Student: Which surface of the target does this antibody Fv cover?

Tutor: The target is the thiamine biosynthesis protein ThiS from Streptomycetaceae. The Fv covers strands and loops rich in proline and other nonpolar residues, along with nearby arginines and an aspartate on a helix. All structures and outcomes here are computed predictions, untested by experiment.

Student: The target sequence is: MTSTVPTRRGPQEGPVRVSVNGEPRLVPPGLSLAALVADLTTASCGVAAALNEAVVPRGQWETTVLGDGDRVEVLTAVQGG

The starting Fv, numbered sequentially along each chain, is: VH: QVQLVESGPEMRKPGESLKISCKTSGYNSALYYIAWVRQLPGKGLQWMGIIFSNGSYTRYHPSVQGHVTMSTDSSLTTAYLQWSSLKASDTGIYYCARQPLSSSNPFAFDSWGQGTLVTVSS VL: DIQLTQSPDSLAVSLGERATINCKSSQSLYDSFFKKNTLAWYQHKSGQPPKLLFFWASTRASGVSDRFSGSGSGTDFTLTIDNLQAEDVALYYCQHSDPLSWNFGQGTKLEIK

Predicted complex (target, then binder):
């Protein structure tokens, strides 16, 4: 497996490449983890998120900006919740 | 069913302003890209720019930078393409195309509007 | 900026035969993060919006006939239409998307010989 370790980019450089639950995405610069999770699920609770295999506490989602090459995992305990 | 409905055909004179629209429906996501793609008479498809649905990211093709403005509405369902001063060379068909953020094909446009014919002549 | 050059500019092919359209990019389209080539093919018939045929170079879009195939990698890509039908008369475009540009090739006109 050839692995490229993307460098996290700052705002204004253009859309960044991420994976979300293994699926490719192009997210706009500056998009928060909170905004991404809100787009994936309507659940207000029972949702956990990890960034690059590290759990991100919910209180940090709004200040966590997605960077190029980030790997996001979102888990929900209650579908549509 | 995802639908992109563009505003109707327009006839204008050089120097006049124009704003055309692209309304999306049938999506369950408020986050997506809209591209504007034009076909001028006798020419192929040319991308003009891309805008994220909440307006936070916009990128123009250099050939139209400064000539057109892309925007979105506060409901995140409608994208606009606007000229402050049309030229005869703007005559053509203008398509909007959508690239959903949550799509397995983030590099392609799988939903297209029917096109807006813009005619600019003296 | 990535330039896409299609060949030929136009071609005429007999019904039932194979049409081959090539797209060459000025730089590799391989994305090492996604491990795929970021190239799409579109069909554009007069009076209709463009229709997506392939993305990731070879992945067929929904509703596209199995007579069409996409192949290639890096800088060289091919759209092939087997058993050509009258409804395949159209313009065909390759397109590359990256975070900074969304360029189309110049197009290839396909006609019945």

What happens with heavy-chain S29→K + S56→R + Y57→R + light-chain K35→W?

Tutor: Heavy-chain S29 hydrogen-bonds to target D39, S56 grazes target P28, and Y57 lies against target G14, P15 and P29; light-chain K35 has no stable contact. Predicted affinity falls. No reliable pose emerges, so lost aromatic packing is only a possible cause.

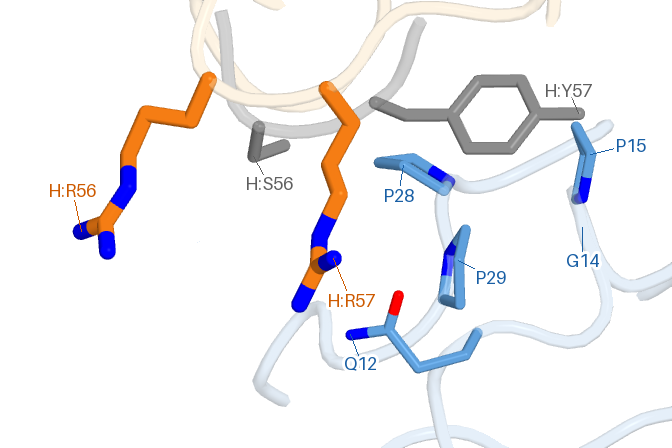
Heavy-chain S56→R + Y57→R near target G14, P15, P28 and P29, with old side chains gray, new ones orange and target residues blue. Dashes in these pictures mark polar contacts in a single prediction; the text follows the consensus of the predictions, so the two can differ.

Student: And heavy-chain L31→Y + F52→W + P106→L + light-chain F33→Q?

Tutor: The heavy-chain residues touch target D39, P28 and P24 respectively, and light-chain F33 covers target R17, V18 and G69. This mutant comes out behind in the prediction, with no dependable pose to show why.

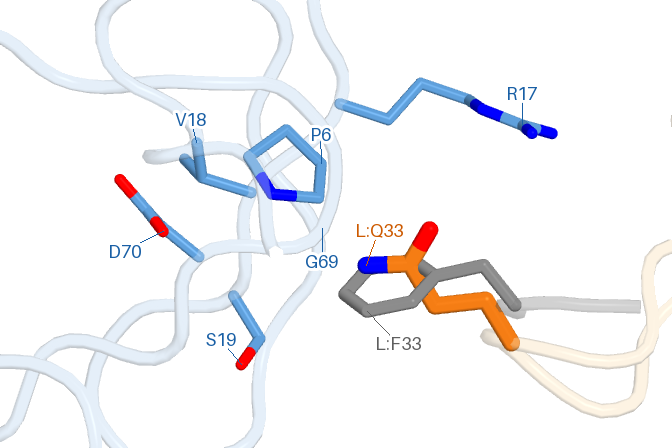
Light-chain F33→Q beside target R17, V18 and G69.

Student: What about heavy-chain Y33→F + S56→Y?

Tutor: Y33 rests on target P15 and L26, hydrogen-bonding to the latter's backbone, while S56 grazes target P28. Predicted affinity rises, making this the parent for further mutations. F33 loses the hydrogen bond but also reaches target V27 and P28, and heavy-chain I50, R59 and F107 gain contacts. Y56 has no steady partner, so phenylalanine's fit to this nonpolar patch is the likelier cause, though neither mutation is isolated.

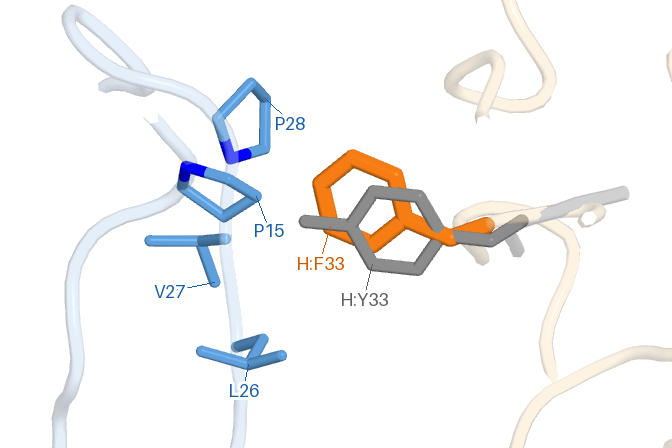
Heavy-chain Y33→F beside target P15, L26, V27 and P28.

Student: How does heavy-chain S103→L + N105→W fare?

Tutor: S103 skims target E23 and P24, and N105 makes no lasting contact. Predicted affinity falls. Neither larger side chain gains a partner, and the contacts do not explain the drop.

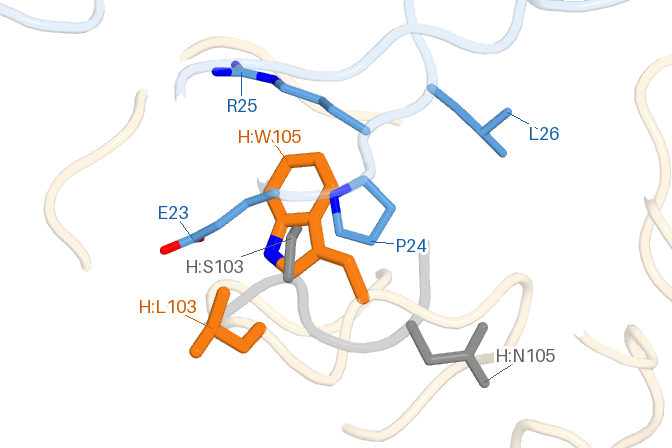
Heavy-chain S103→L + N105→W near target E23 through L26.

Student: And heavy-chain F52→W + S103→F + S104→N + light-chain P99→L?

Tutor: F52 sits on target P28 and L31, the serines skim target E23 and P24, and P99 meets target G14, P15 and R17. The prediction puts this mutant behind. W52 covers more of the loop, but the pose shifts and heavy-chain residues 29 to 31 lose their hydrogen bonds to target D39. The added bulk may displace the Fv.

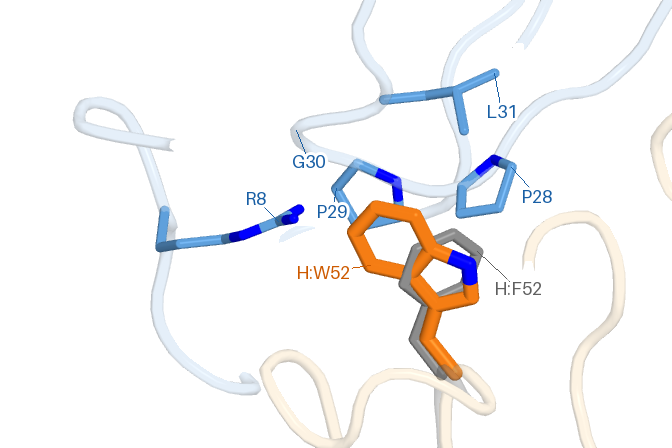
Heavy-chain F52→W beside target P28 through L31.

Student: What of heavy-chain F52→L + S104→P + light-chain P99→A + L100→Q?

Tutor: F52, S104 and P99 have the contacts just described, and L100 brushes target G14. This one comes out ahead in the prediction and becomes the parent. L52 keeps target P28, P104 and A99 touch only lightly, and Q100 hydrogen-bonds to the backbone of target G14. Heavy-chain R59 also settles against target E13 and G14. An amide plausibly suits glycine's exposed backbone, although the mutations share the credit.

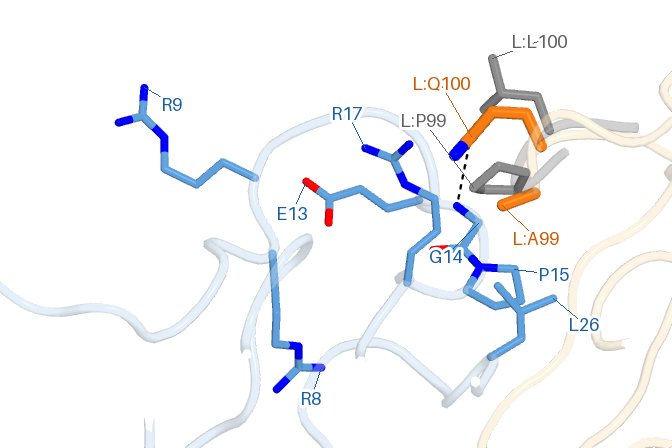
Light-chain P99→A + L100→Q near target G14, P15, R17 and L26.

Student: How about heavy-chain S29→A + F33→S + L52→R + light-chain W102→F?

Tutor: S29 bonds to target D39, while the others together cover target P15 and L26 through P28. Predicted affinity falls sharply. The pose shifts, R52 only grazes target P28, and the other new residues lose steady contact. Stripping nonpolar cover from this patch is probably costly.

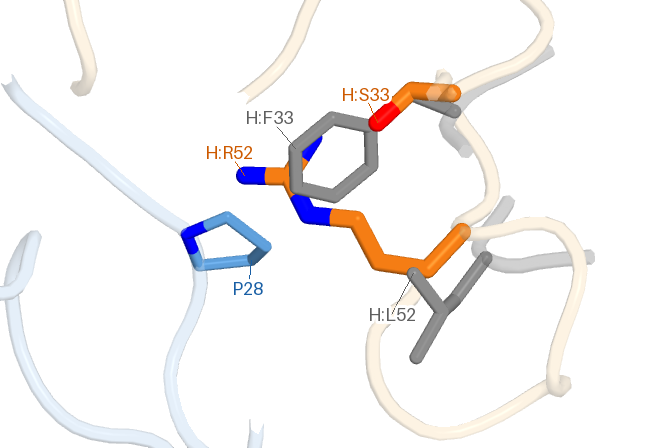
Heavy-chain F33→S + L52→R near target P28.

Student: And heavy-chain L52→H + F107→W?

Tutor: L52 touches target P28, and F107 lies against target R17 and L26. The mutant comes out far behind in the prediction. H52 keeps its partner, but W107 retains only target L26, and the Fv moves, losing hydrogen bonds to target D39 and E13. Tryptophan may be too large here, though histidine could contribute.

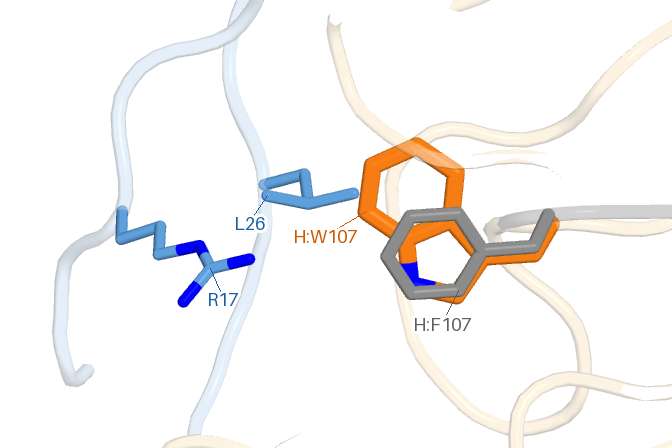
Heavy-chain F107→W beside target R17 and L26.

Student: What comes of heavy-chain S29→F + S102→F + F107→E + light-chain F34→Y?

Tutor: S29 bonds to target D39, S102 skims target R25 and D39, and the phenylalanines together cover target R17, P24 and L26. Predicted affinity falls steeply. The pose is uncertain, but a carboxylate would probably suit target L26 poorly.

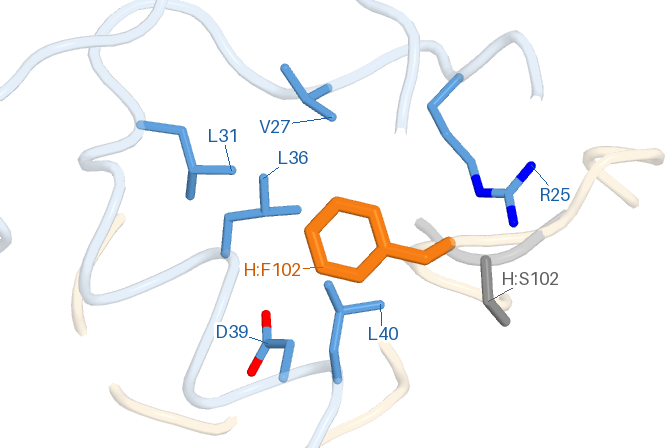
Heavy-chain S102→F near target R25, V27 and D39.

Student: And heavy-chain L31→K + L52→M + L101→E + light-chain F34→A?

Tutor: Heavy-chain L31 and L101 make backbone hydrogen bonds to target D39 and R25 respectively. L101 also touches target V27, L52 meets target P28, and F34 covers target R17 and P24. The prediction leaves this mutant far behind. K31 and E101 form salt bridges with target D39 and R25, and M52 keeps its contact. However, E101 sits near the like-charged target D39, A34 hardly reaches the target, and heavy-chain F33 loses target V27 and P28. Repulsion and lost packing seem to outweigh the bridges.

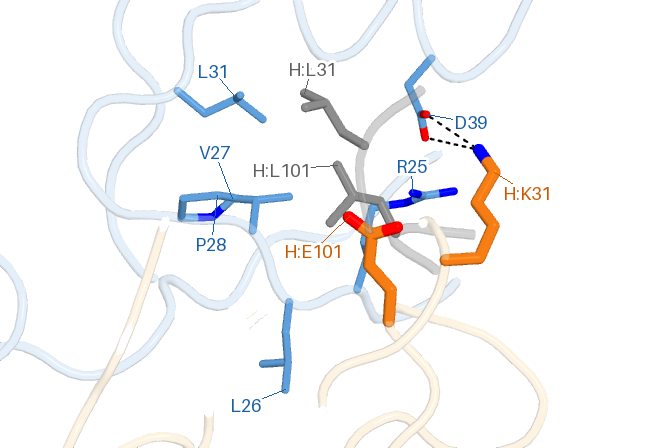
Heavy-chain L31→K + L101→E near target R25, L26 and D39.

Student: What about heavy-chain A30→P + Y56→S + L101→P + S102→H?

Tutor: A30 grazes target D39, Y56 has no steady partner, L101 holds target R25 and V27, and S102 skims target R25 and D39. Predicted affinity rises, and this becomes the parent. Of the new residues only P30 brushes the target, but heavy-chain L31 now nestles against target L31 and D39. The prolines may stiffen their loops favorably; the contacts alone explain little.

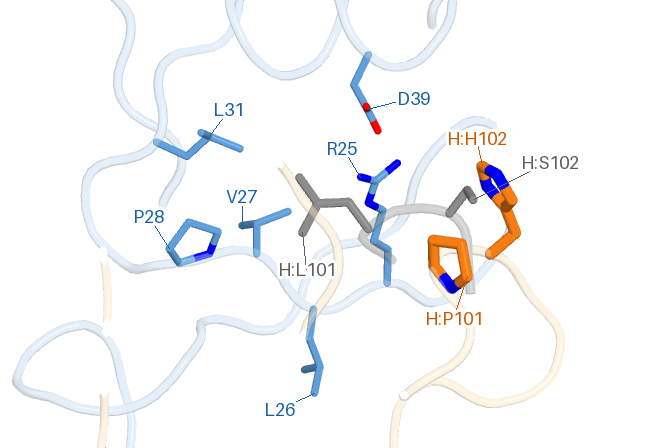
Heavy-chain L101→P + S102→H near target R25, V27 and D39.

Student: How does light-chain K36→R + S101→Q do?

Tutor: Neither original residue steadily touches the target. Predicted affinity is about unchanged, so the parent stays. The replacements also find no partner, which probably explains it.

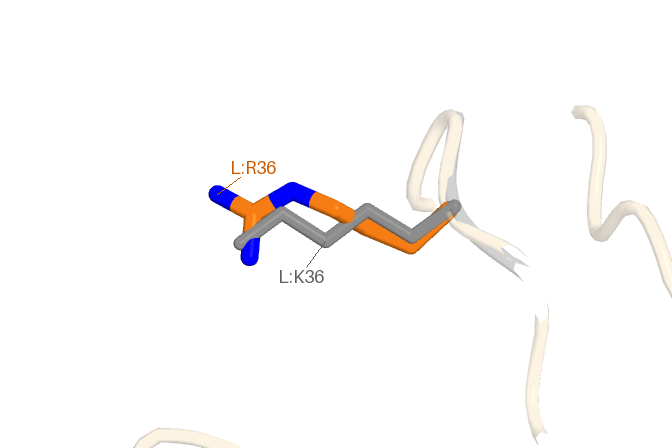
Light-chain K36→R, with no target residue close enough to draw.

Student: And light-chain K35→G + S101→Q?

Tutor: These also lack stable contacts. The mutant comes out roughly level in the prediction and is not kept. Both positions remain unengaged, and light-chain F33 picks up target S19 without evident benefit.

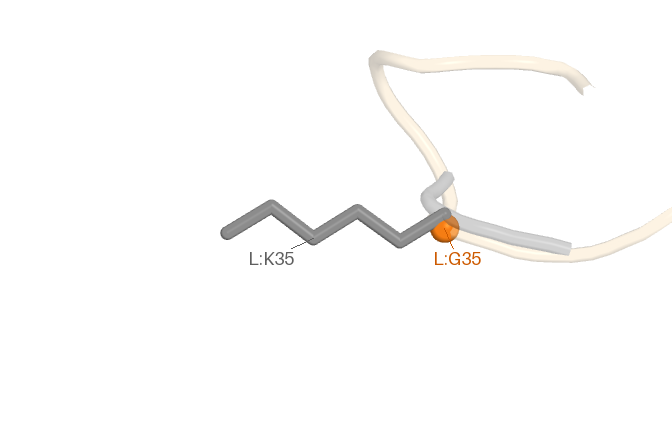
Light-chain K35→G, with no target residue within drawing range.

Student: What happens with heavy-chain S103→R + light-chain Q100→Y?

Tutor: S103 brushes target P24, and Q100 bonds to the backbone of target G14. Predicted affinity falls a long way. R103 stays peripheral, while Y100 trades the hydrogen bond for packing. Heavy-chain R59 loses target E13 and G14, and light-chain W102 loses target L26, suggesting that the ring disturbs its neighbors.

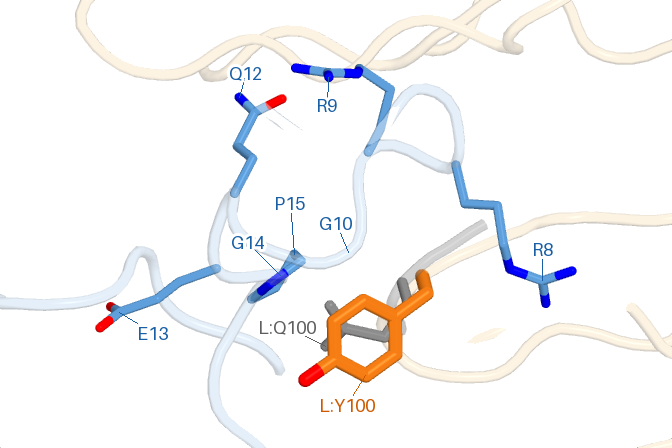
Light-chain Q100→Y near target E13, G14 and P15.

Student: And heavy-chain I50→F + Q99→Y + F107→L + light-chain F33→D?

Tutor: I50 touches target P15, Q99 grazes target L26, F107 meets target R17 and L26, and light-chain F33 spans target R17, V18, G69 and R71. This mutant lands far behind in the prediction. F50 keeps target P15, and Y99 and L107 lie on target L26, but D33 holds nothing and light-chain Q100 loses its hydrogen bond. Taking aromatic rings away from target R17 is a likely cause.

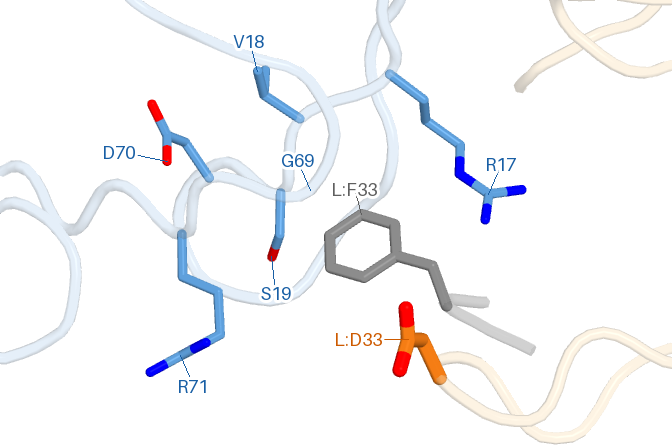
Light-chain F33→D near target R17, V18, G69 and R71.

Student: What of heavy-chain L31→V + F33→V + Y57→S + F107→W?

Tutor: Heavy-chain L31 meets target L31 and D39, F33 covers target P15 and L26 through P28, and F107 touches target R17 and L26. Y57 bonds to the backbone of target E13 and lies across target G14, P15, P28 and P29. Predicted affinity falls heavily. No trustworthy pose results, but the smaller side chains may leave the target's prolines uncovered.

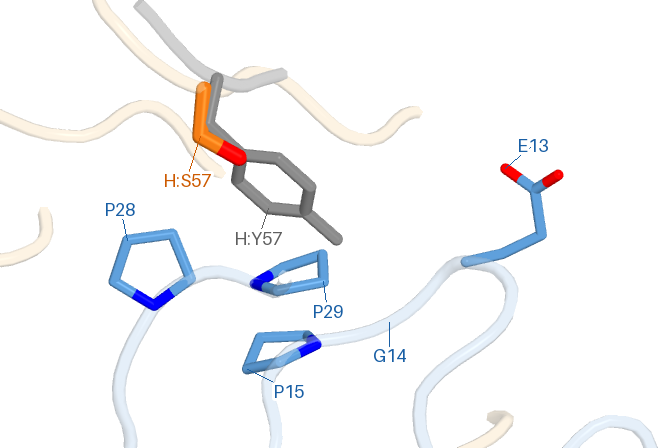
Heavy-chain Y57→S near target E13, G14, P15, P28 and P29.

Student: How about heavy-chain F33→T + light-chain F34→D?

Tutor: F33 covers that same nonpolar patch, and F34 rests on target R17 and P24. The pair comes out far behind in the prediction. Without a reliable pose the reason is an inference: small polar groups probably cannot replace these broad rings.

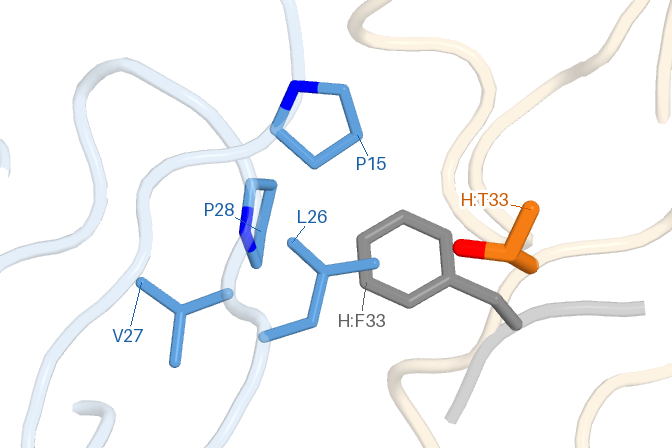
Heavy-chain F33→T beside target P15, L26, V27 and P28.

Student: Which design is best overall?

Tutor: The one carrying heavy-chain A30→P + Y33→F + F52→L + L101→P + S102→H + S104→P + light-chain P99→A + L100→Q, with heavy-chain position 56 back to serine. It comes out far ahead of the start in the prediction, with a confidently modelled interface.

Its sequence is: VH: QVQLVESGPEMRKPGESLKISCKTSGYNSPLYFIAWVRQLPGKGLQWMGIILSNGSYTRYHPSVQGHVTMSTDSSLTTAYLQWSSLKASDTGIYYCARQPPHSPNPFAFDSWGQGTLVTVSS VL: DIQLTQSPDSLAVSLGERATINCKSSQSLYDSFFKKNTLAWYQHKSGQPPKLLFFWASTRASGVSDRFSGSGSGTDFTLTIDNLQAEDVALYYCQHSDAQSWNFGQGTKLEIK

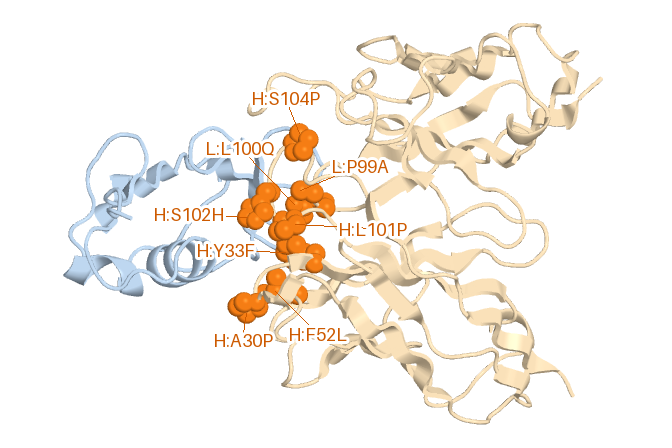
The final complex, with the target pale blue, the binder pale orange and side chains that differ from the start as orange spheres.

Student: So what does this target want from a binder?

Tutor: The predictions favor nonpolar cover over target P15 and L26 through P29, supplied by heavy-chain F33, I50, L52 and Y57 and light-chain W102. They favor aromatic rings around target R17 and P24, from heavy-chain F107 and light-chain F33, F34 and W56, with heavy-chain P106 alongside. Polar contacts complete the site: light-chain D31 pairs with target R17, light-chain Q100 bonds to the backbone of target G14, and heavy-chain S29 bonds to target D39, which heavy-chain L31 also touches.

Because the mutations come in groups, lessons about single positions are tentative. Still, the predictions disfavor swapping those rings for small or charged residues, putting tryptophan at heavy-chain 52 or 107, and gaining salt bridges at the expense of packing.